The target is a DUF3253 domain-containing protein from a Planctomycetota bacterium, and the binder is a nanobody.

Target sequence: MEHESASNNDIRDEIFRLLMGMKPGESICPSDVARGFGSKWRQLMTHVREVVTDMARDGAIEVTLRGELIDVEEVDLESIRGPLRIRLAQKPSDSH

Starting nanobody, numbered sequentially along the chain: EVQLVESGGGLVQAGGSLRLSCVASGITIEDSLLAWYRQPPGNERDWVATIFKETAVYADSVKGRFTVSRDNAKNTLYLQMNSLEPEDTATYYCWDYTNGIWGQGTLVTVSS

The two are predicted to dock like this:
């Protein structure tokens, strides 16, 4: 198992697997996702945040910081060092 | 163009059964996180069920009565609804979290 070779699809699948096992509206942190890939999970954190950004752009998930929704079109998640949370989109609306 | 189209809705008596279909085109749903939502008249959309790979989870209100499934060869998501109640009356939508797209909806009316 190669820590740094986890694909975008592998990470996305793990995000979905974790989130669907929770009640709608419940959230996880990005490190929960990375830990699914082994003991060197910290090395995967940048890649996880990139996939999270893509999924949020697509409308699949929402990212919050201290309870406030993050607009990934305006904020780079790599620049944020706070306790990010990820959840399935609670009110999937028309994409604009 | 990516599209989801629901069908199978209609009028059914309480206690009856109905099977909804959601056919996808322009994408392959095999690896998608898919859900059914419903919107009762005058209300917000409510989550019904979610399926990913071989695993499904359900809202408490439909557990034991509804079953979500899919046929990857037909690129179709299904919702089997049994023991229907008037409170199940709603427009039912399929949602593809992976691709960020809603279906157009199919109306289910359950008469008492």
């Amino acid at each position: 198992m190669e820590h740094e070779s986890a694909s975008n699809n592998d990470i996305r699948d793990e995000i979905f697997r974790l989130l669907m096992g929770m009640k709608p509206g419940e959230s996880i942190c990005p490190s929960d996702v990375a830990r699914g890939f082994g003991s060197k999970w910290r090395q995967l954190m940048t890649h996880v945040r990139e996939v999270v950004t893509d999924m949020a752009r697509d409308g699949a998930i929402e990212v919050t910081l201290r309870g406030e929704l993050i607009d990934v079109e305006e904020v780079d998640l790599e620049s944020i060092r706070g306790p990010l949370r990820i959840r399935l989109a609670q009110k999937p609306s028309d994409s604009h | 163009e990516v599209q989801l189209v629901e069908s199978g809705g209609g009028l059914v008596q309480a206690g009856g059964s109905l099977r909804l279909s959601c056919v996808a085109s322009g994408i392959t749903i095999e690896d998608s996180l898919l859900a059914w939502y419903r919107q009762p008249p005058g209300n917000e959309r409510d989550w019904v069920a979610t399926i990913f790979k071989e695993t499904a989870v359900y809202a408490d209100s439909v557990k034991g009565r509804f079953t979500v499934s899919r046929d990857n060869a037909k690129n179709t998501l299904y919702l089997q609804m049994n023991s229907l109640e008037p409170e199940d009356t709603a427009t039912y939508y399929c949602w593809d979290y992976t691709n960020g797209i809603w279906g157009q909806g199919t109306l289910v009316t359950v008469s008492s």

Every structure and every outcome described here was computed, not measured in a laboratory.

The first variant carried two mutations to the starting design, which served as the first template: phenylalanine in place of Leu33, in the first binding loop (CDR1), and valine in place of Thr55, in the second (CDR2). Leu33 had lain against the target's Phe16, Met20 and Leu88, while Thr55 had touched its Met20. The pair was predicted to weaken binding, so the template stayed as it was. Neither new side chain could be placed with confidence. Phenylalanine is bulkier than leucine and may have fitted poorly, but the two changes came together and the blame cannot be divided.

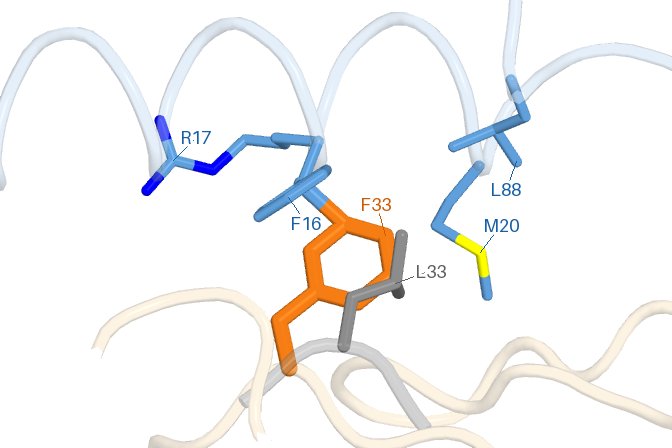
Phenylalanine in place of the binder's Leu33, with the old side chain in gray, the new one in orange, and the target's Phe16, Arg17, Met20 and Leu88 in blue. These views use one predicted model apiece and draw its polar contacts as dashes; some don't hold up in repeat predictions, and the text doesn't count them.

The next variant put arginine in place of Phe52, in CDR2. The phenylalanine had rested on the target's Asp13, Phe16 and Met20. Predicted binding was reduced, and the template was kept. The model gave no trustworthy position for Arg52. A likely reason is that a charged chain is a poor substitute for an aromatic ring beside Phe16 and Met20, even with the acidic Asp13 close by.

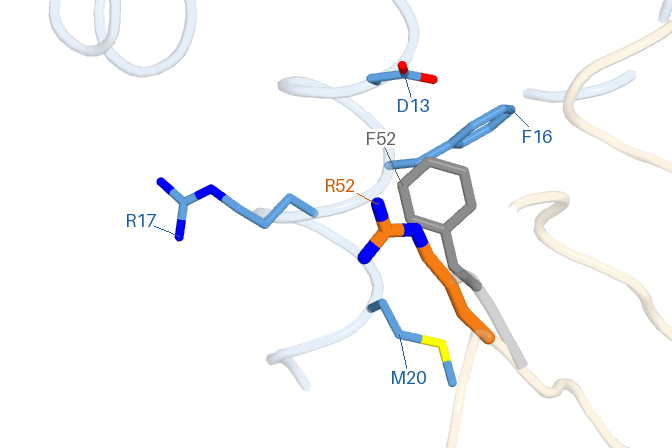
Arginine in place of the binder's Phe52, near the target's Asp13, Phe16, Arg17 and Met20.

Thr55 was then changed alone, to serine, which keeps the hydroxyl but drops the methyl group. The threonine had been in contact with the target's Met20. Predicted binding was unchanged, and the template still had Thr55. The serine only brushed Met20, so the lost methyl contact probably counted for little.

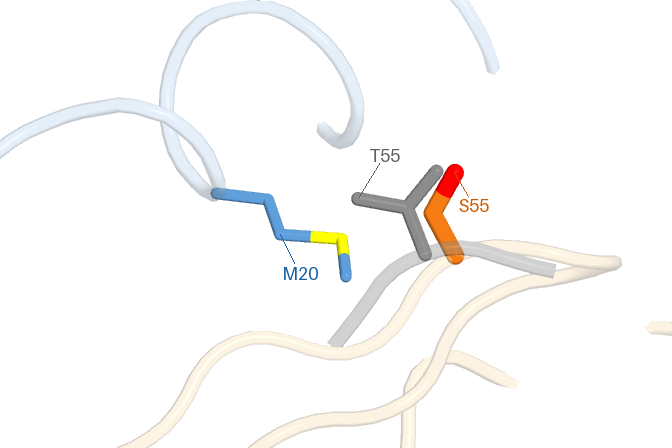
Serine in place of the binder's Thr55, beside the target's Met20.

Leucine in place of Val57, also in CDR2, came next. The valine had made only light contact with the target's Met20. This variant came out ahead in the prediction and became the new template, so Leu57 was carried forward. The longer leucine settled firmly against Met20, a plausible source of the gain, since both side chains are nonpolar. Other contacts shifted too: the side chain of the binder's Tyr37 now formed a hydrogen bond to the backbone of the target's Gln90, and that of Tyr97 formed one to the backbone of Ala89. Phe52 also reached the target's Arg17, while Leu33 let go of Leu88.

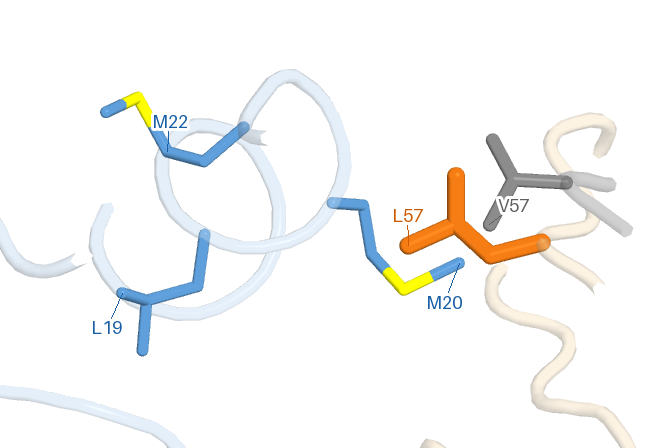
Leucine in place of the binder's Val57, with the target's Leu19, Met20 and Met22.

Two mutations were then combined: lysine in place of Ile51, in CDR2, and phenylalanine in place of Tyr97, in the third binding loop (CDR3). Ile51 had only skimmed the target's Met20. Tyr97 had nestled against Ala60, Leu88, Ala89 and Pro92, besides its hydrogen bond to the backbone of Ala89. The variant came out behind in the prediction, and neither change was kept. Lys51 still touched Met20 lightly, whereas Phe97 held on to Leu88 alone. Phenylalanine has no hydroxyl and cannot make the tyrosine's hydrogen bond, which may have contributed, though lysine's share is unknown.

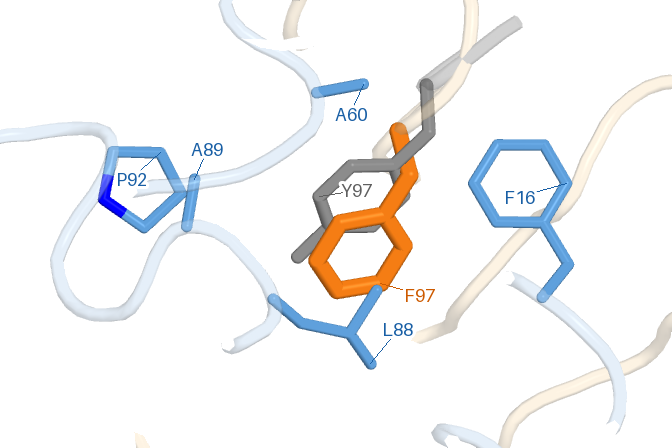
Phenylalanine in place of the binder's Tyr97, near the target's Phe16, Ala60, Leu88, Ala89 and Pro92.

Another pair followed: tryptophan in place of Phe52 and valine in place of Thr98, in CDR3. In the template, Phe52 covered the target's Asp13, Phe16, Arg17 and Met20, and Thr98 lightly met Arg12 and Phe16. Together the mutations were predicted to strengthen binding, and both entered the template. Trp52 kept its contacts with Asp13, Phe16 and Met20 but gave up Arg17, and Val98 now sat squarely against Arg12 and Phe16. More nonpolar surface facing Phe16 is a reasonable explanation, but the prediction does not show how much each mutation contributed.

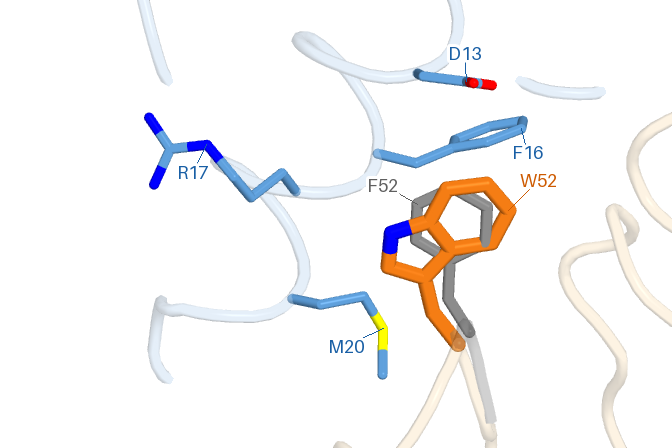
Tryptophan in place of the binder's Phe52, facing the target's Asp13, Phe16, Arg17 and Met20.

The following variant had arginine in place of Trp52 and serine in place of Tyr97. The tryptophan had covered Asp13, Phe16 and Met20 on the target; the tyrosine had touched Ala60 and Leu88 and bonded to the backbone of Ala89. Binding was predicted to be far weaker, and the template did not change. Neither replacement had a reliable modelled position. Two large aromatic side chains were lost at once, which probably stripped away much nonpolar contact, but their separate effects stayed hidden.

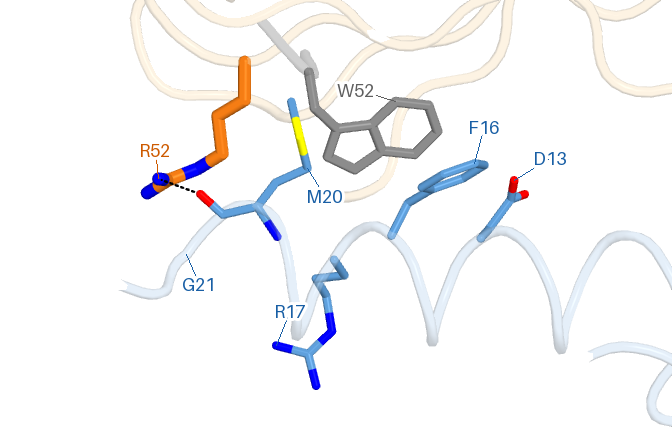
Arginine in place of the binder's Trp52, near the target's Asp13, Phe16, Arg17, Met20 and Gly21.

Serine in place of Tyr97 was then tried by itself, removing the same contacts with Ala60, Leu88 and the backbone of Ala89. Predicted binding was reduced, and Tyr97 remained. The serine made only faint contact with the target's Phe16, Asp58 and Ala60. Nearby, the binder's Val98 came away from Arg12 and Phe16, while its Trp95 gained Gly59. Serine is probably too small to fill the tyrosine's place.

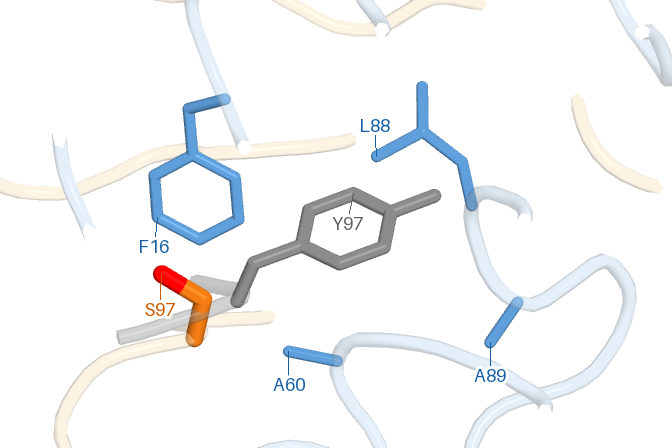
Serine in place of the binder's Tyr97, with the target's Phe16, Ala60, Leu88 and Ala89.

Attention returned to CDR2 with phenylalanine in place of Leu57, the residue that lay against the target's Met20. The variant fell far behind in the prediction, and the leucine stayed. Phe57 in fact touched more of the target, reaching Met22 and Pro24 as well as Met20. At the same time, the side chain of Tyr37 lost its hydrogen bond to the backbone of Ala89. The bulkier ring may have disturbed the surrounding fit, but the contacts do not fully explain so large a drop.

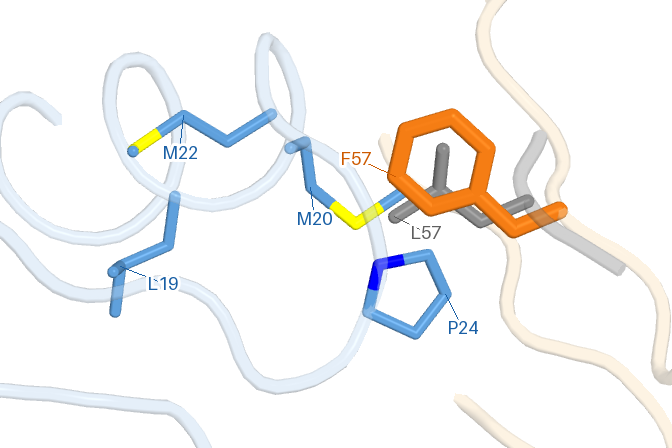
Phenylalanine in place of the binder's Leu57, near the target's Leu19, Met20, Met22 and Pro24.

A double variant placed serine at Ala56 and tyrosine at Leu57. Ala56 had scarcely met the target's Met20, whereas Leu57 had pressed on it. Predicted binding was again greatly reduced, and the template kept both original residues. Ser56 had no lasting contact. Tyr57 touched Met20 and Pro24, and its side chain formed hydrogen bonds to the backbone of Met20 and Met22. Tyr97 gained Phe16, but Tyr37 lost its hydrogen bonds to the backbone of Ala89 and Gln90. As with phenylalanine, the size of the ring may have been the problem, though the serine clouds the comparison.

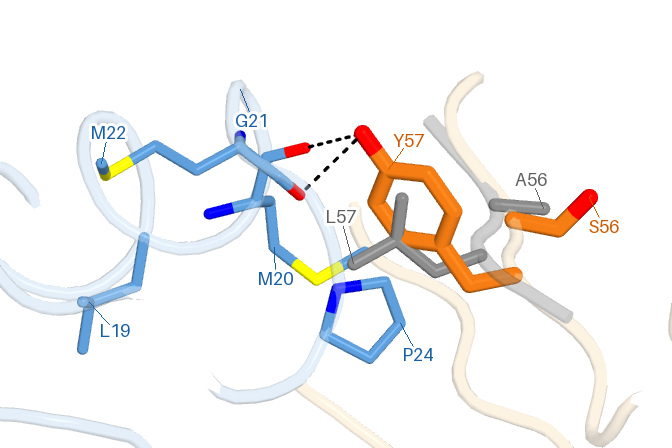
Tyrosine in place of the binder's Leu57 and serine in place of its Ala56, near the target's Leu19, Met20, Gly21, Met22 and Pro24.

The next pair was aspartate in place of Thr50, in CDR2, and arginine in place of Gly100, in CDR3. Thr50 had touched the target's Met20, and Gly100 had come just within reach of Asp58 and His96. The variant was predicted to bind much more weakly, and the template was retained. Neither new side chain settled into a dependable position. Setting a charged aspartate near the nonpolar Met20 is one likely cost, but the effect of arginine cannot be separated from it.

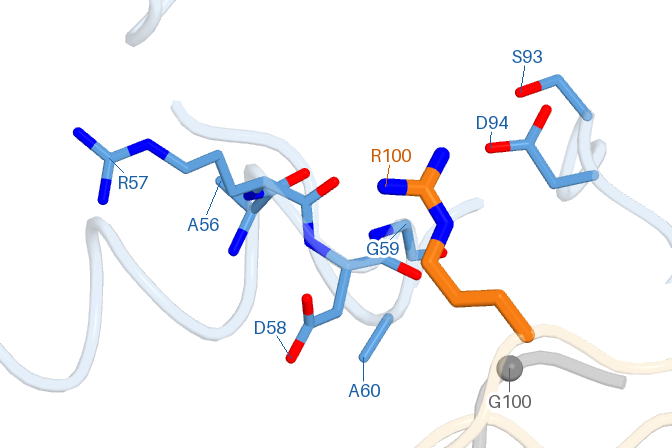
Arginine in place of the binder's Gly100, laid onto the earlier design's pose, with the target's Ala56, Arg57, Asp58, Gly59, Ala60, Ser93 and Asp94.

Glutamine in place of Ile51 was tested alone. The isoleucine had made slight contact with the target's Met20. Predicted binding was reduced, and Ile51 was kept. Gln51 made the same slight contact, so the modelled interface offers no clear explanation; a polar chain may simply suit this spot less well than a nonpolar one.

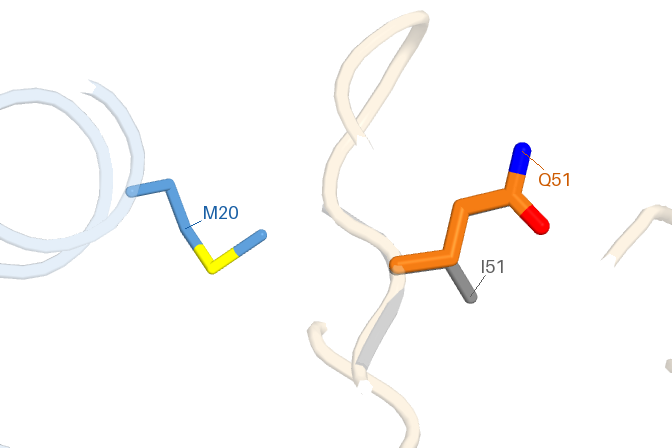
Glutamine in place of the binder's Ile51, beside the target's Met20.

Aspartate then took the place of Gly100, which had glanced against the target's Asp58 and His96. Predicted binding was greatly reduced, and the glycine stayed. No firm position emerged for the new side chain. Since the target's Asp58 is also negatively charged, repulsion between the two is a likely reason.

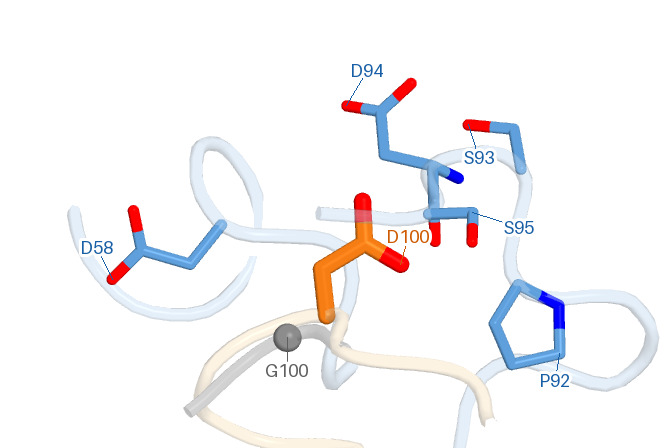
Aspartate in place of the binder's Gly100, laid onto the earlier design's pose, with the target's Asp58, Pro92, Ser93, Asp94 and Ser95.

The same glycine, with its light touch on Asp58 and His96, was next replaced by isoleucine. This variant was predicted to strengthen binding and became the template, with Ile100 carried forward. The isoleucine lay against the target's Asp58 and Ala60, and the binder's Leu33 regained Leu88. An uncharged, nonpolar side chain probably gained contact here without the repulsion expected of aspartate.

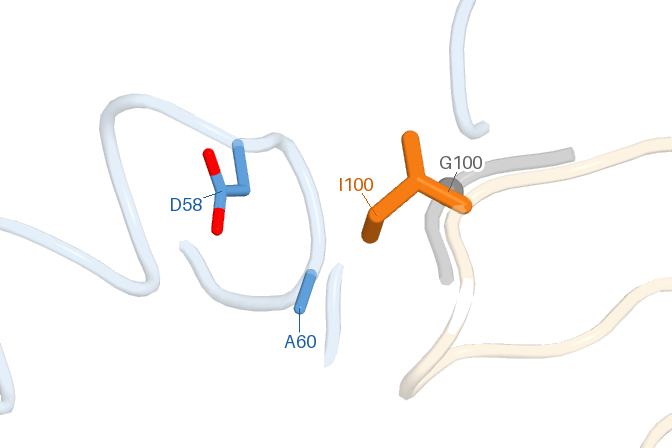
Isoleucine in place of the binder's Gly100, beside the target's Asp58 and Ala60.

Two CDR3 mutations were then joined: arginine in place of Tyr97 and leucine in place of Ile100. The tyrosine had held Ala60, Leu88 and the backbone of Ala89; the isoleucine had covered Asp58 and Ala60. The variant came out far behind in the prediction, leaving the template intact. Neither residue could be located with confidence. Exchanging an aromatic ring for a charged chain beside Leu88 was probably harmful, while the effect of Leu100 remains unknown.

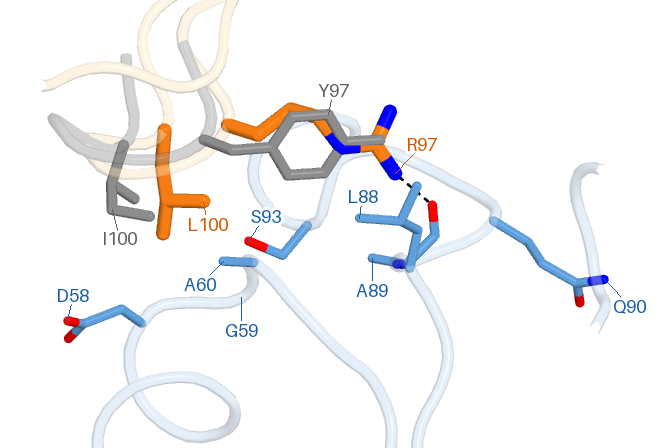
Arginine in place of the binder's Tyr97 and leucine in place of its Ile100, near the target's Asp58, Gly59, Ala60, Leu88, Ala89, Gln90 and Ser93.

Valine in place of Leu33 shortened the CDR1 side chain that had been in contact with the target's Phe16, Met20 and Leu88. Predicted binding was greatly reduced, and Leu33 was retained. Val33 reached only Phe16, and the binder's Trp52 lost its contacts with Asp13 and Phe16. Valine is probably too small to span the leucine's site.

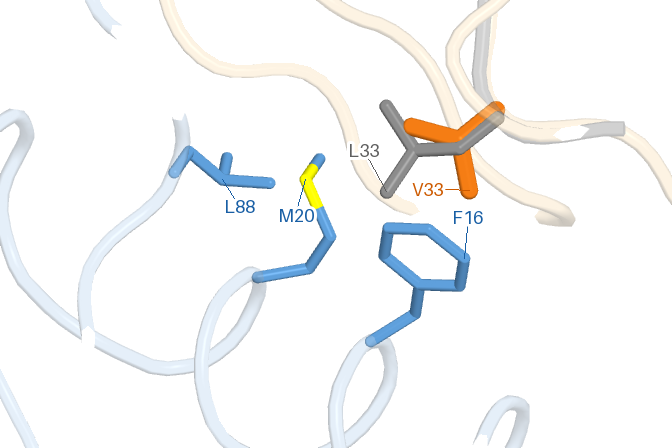
Valine in place of the binder's Leu33, near the target's Phe16, Met20 and Leu88.

Threonine in place of Tyr97 kept a hydroxyl but gave up the aromatic ring that had met Ala60 and Leu88. The tyrosine's hydrogen bond to the backbone of Ala89 was also at stake. Binding was predicted to be much weaker, and the tyrosine stayed. Thr97 touched only Ala60, with no hydrogen bond to Ala89. Leu33 parted from Leu88, and Ile100 from Ala60. A hydroxyl on so short a side chain was evidently no substitute for the whole tyrosine.

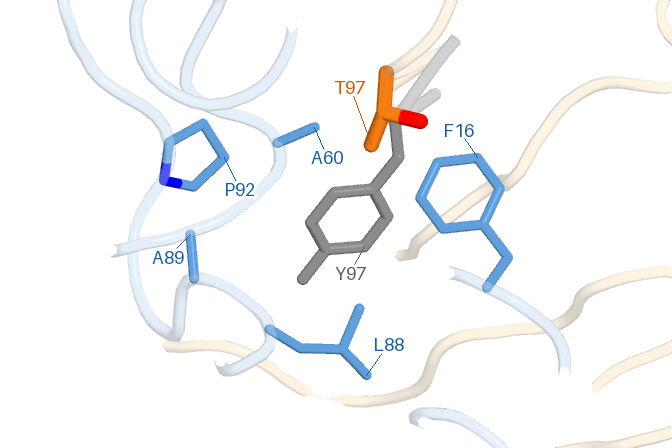
Threonine in place of the binder's Tyr97, with the target's Phe16, Ala60, Leu88, Ala89 and Pro92.

Valine in place of Tyr97 put a small, purely nonpolar side chain where the tyrosine had contacted Ala60 and Leu88 and bonded to the backbone of Ala89. Predicted binding again dropped sharply, and the template was unchanged. The model reached no firm placement for Val97. Valine lacks both the ring and the hydroxyl, a likely reason for the loss.

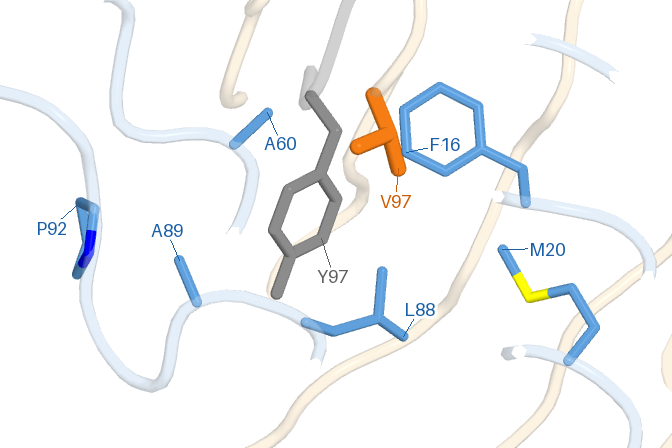
Valine in place of the binder's Tyr97, near the target's Phe16, Met20, Ala60, Leu88, Ala89 and Pro92.

Valine in place of Ala56 enlarged a CDR2 side chain that had barely reached the target's Met20. Predicted binding was essentially the same, and the template kept its alanine. Val56 met Met20 just as lightly, so the added bulk seems to have brought no useful contact.

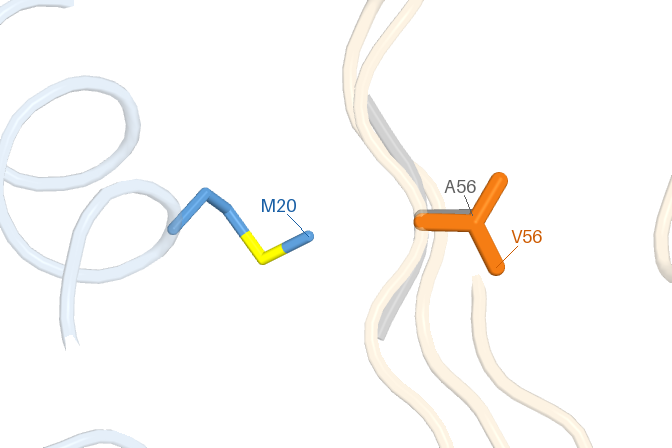
Valine in place of the binder's Ala56, beside the target's Met20.

The best design overall was therefore the template with Ile100, which also carried Trp52, Leu57 and Val98. Its predicted binding was far better than that of the starting design.

Final nanobody sequence: EVQLVESGGGLVQAGGSLRLSCVASGITIEDSLLAWYRQPPGNERDWVATIWKETALYADSVKGRFTVSRDNAKNTLYLQMNSLEPEDTATYYCWDYVNIIWGQGTLVTVSS

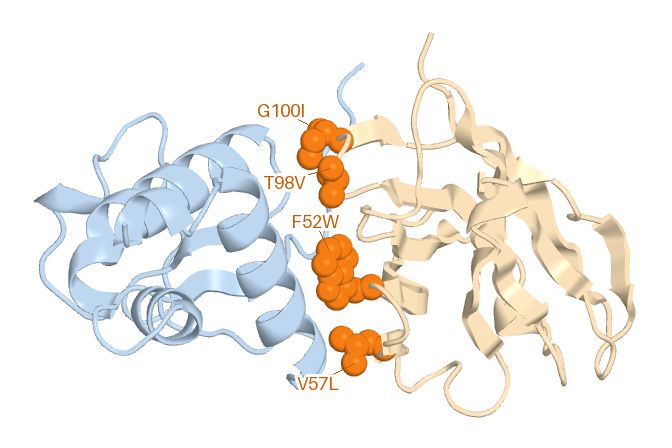
The whole final complex, with the target in pale blue, the binder in pale orange, and the side chains that differ from the starting design as orange spheres.

For this target, the predictions favor a largely nonpolar binding surface centered on the target's Phe16 and Met20. Position 33 of the binder wants leucine: valine was much worse, and phenylalanine fared poorly, though only in a pair. Position 52 wants a large aromatic side chain, and arginine did badly there both alone and in combination. Tryptophan is favored, with the caution that it arrived together with Val98, whose nonpolar contact with Arg12 and Phe16 also looks suitable.

Position 57 favors leucine, which fills the space beside Met20 better than valine; the aromatic replacements did much worse despite touching more of the target. Position 97 is the most demanding. Only tyrosine held up there, supplying both a ring against Ala60 and Leu88 and a hydrogen bond to the backbone of Ala89. Position 100, near Asp58, favors isoleucine over glycine, and aspartate should be avoided.

Around these positions, Ile51 is better left nonpolar, while position 55 accepted serine and position 56 accepted valine without gain. Several other modelled contacts were never tested by mutation: Tyr37 with the backbone of Ala89 and Gln90, Glu44 in a salt bridge with Lys91, Trp47 on Pro24, and Trp95 and Trp102 on Pro92. Keeping them is sensible, but their importance is an open question. The broader lesson is that more contact did not always mean better predicted binding: a new side chain had to fit without disturbing its neighbors.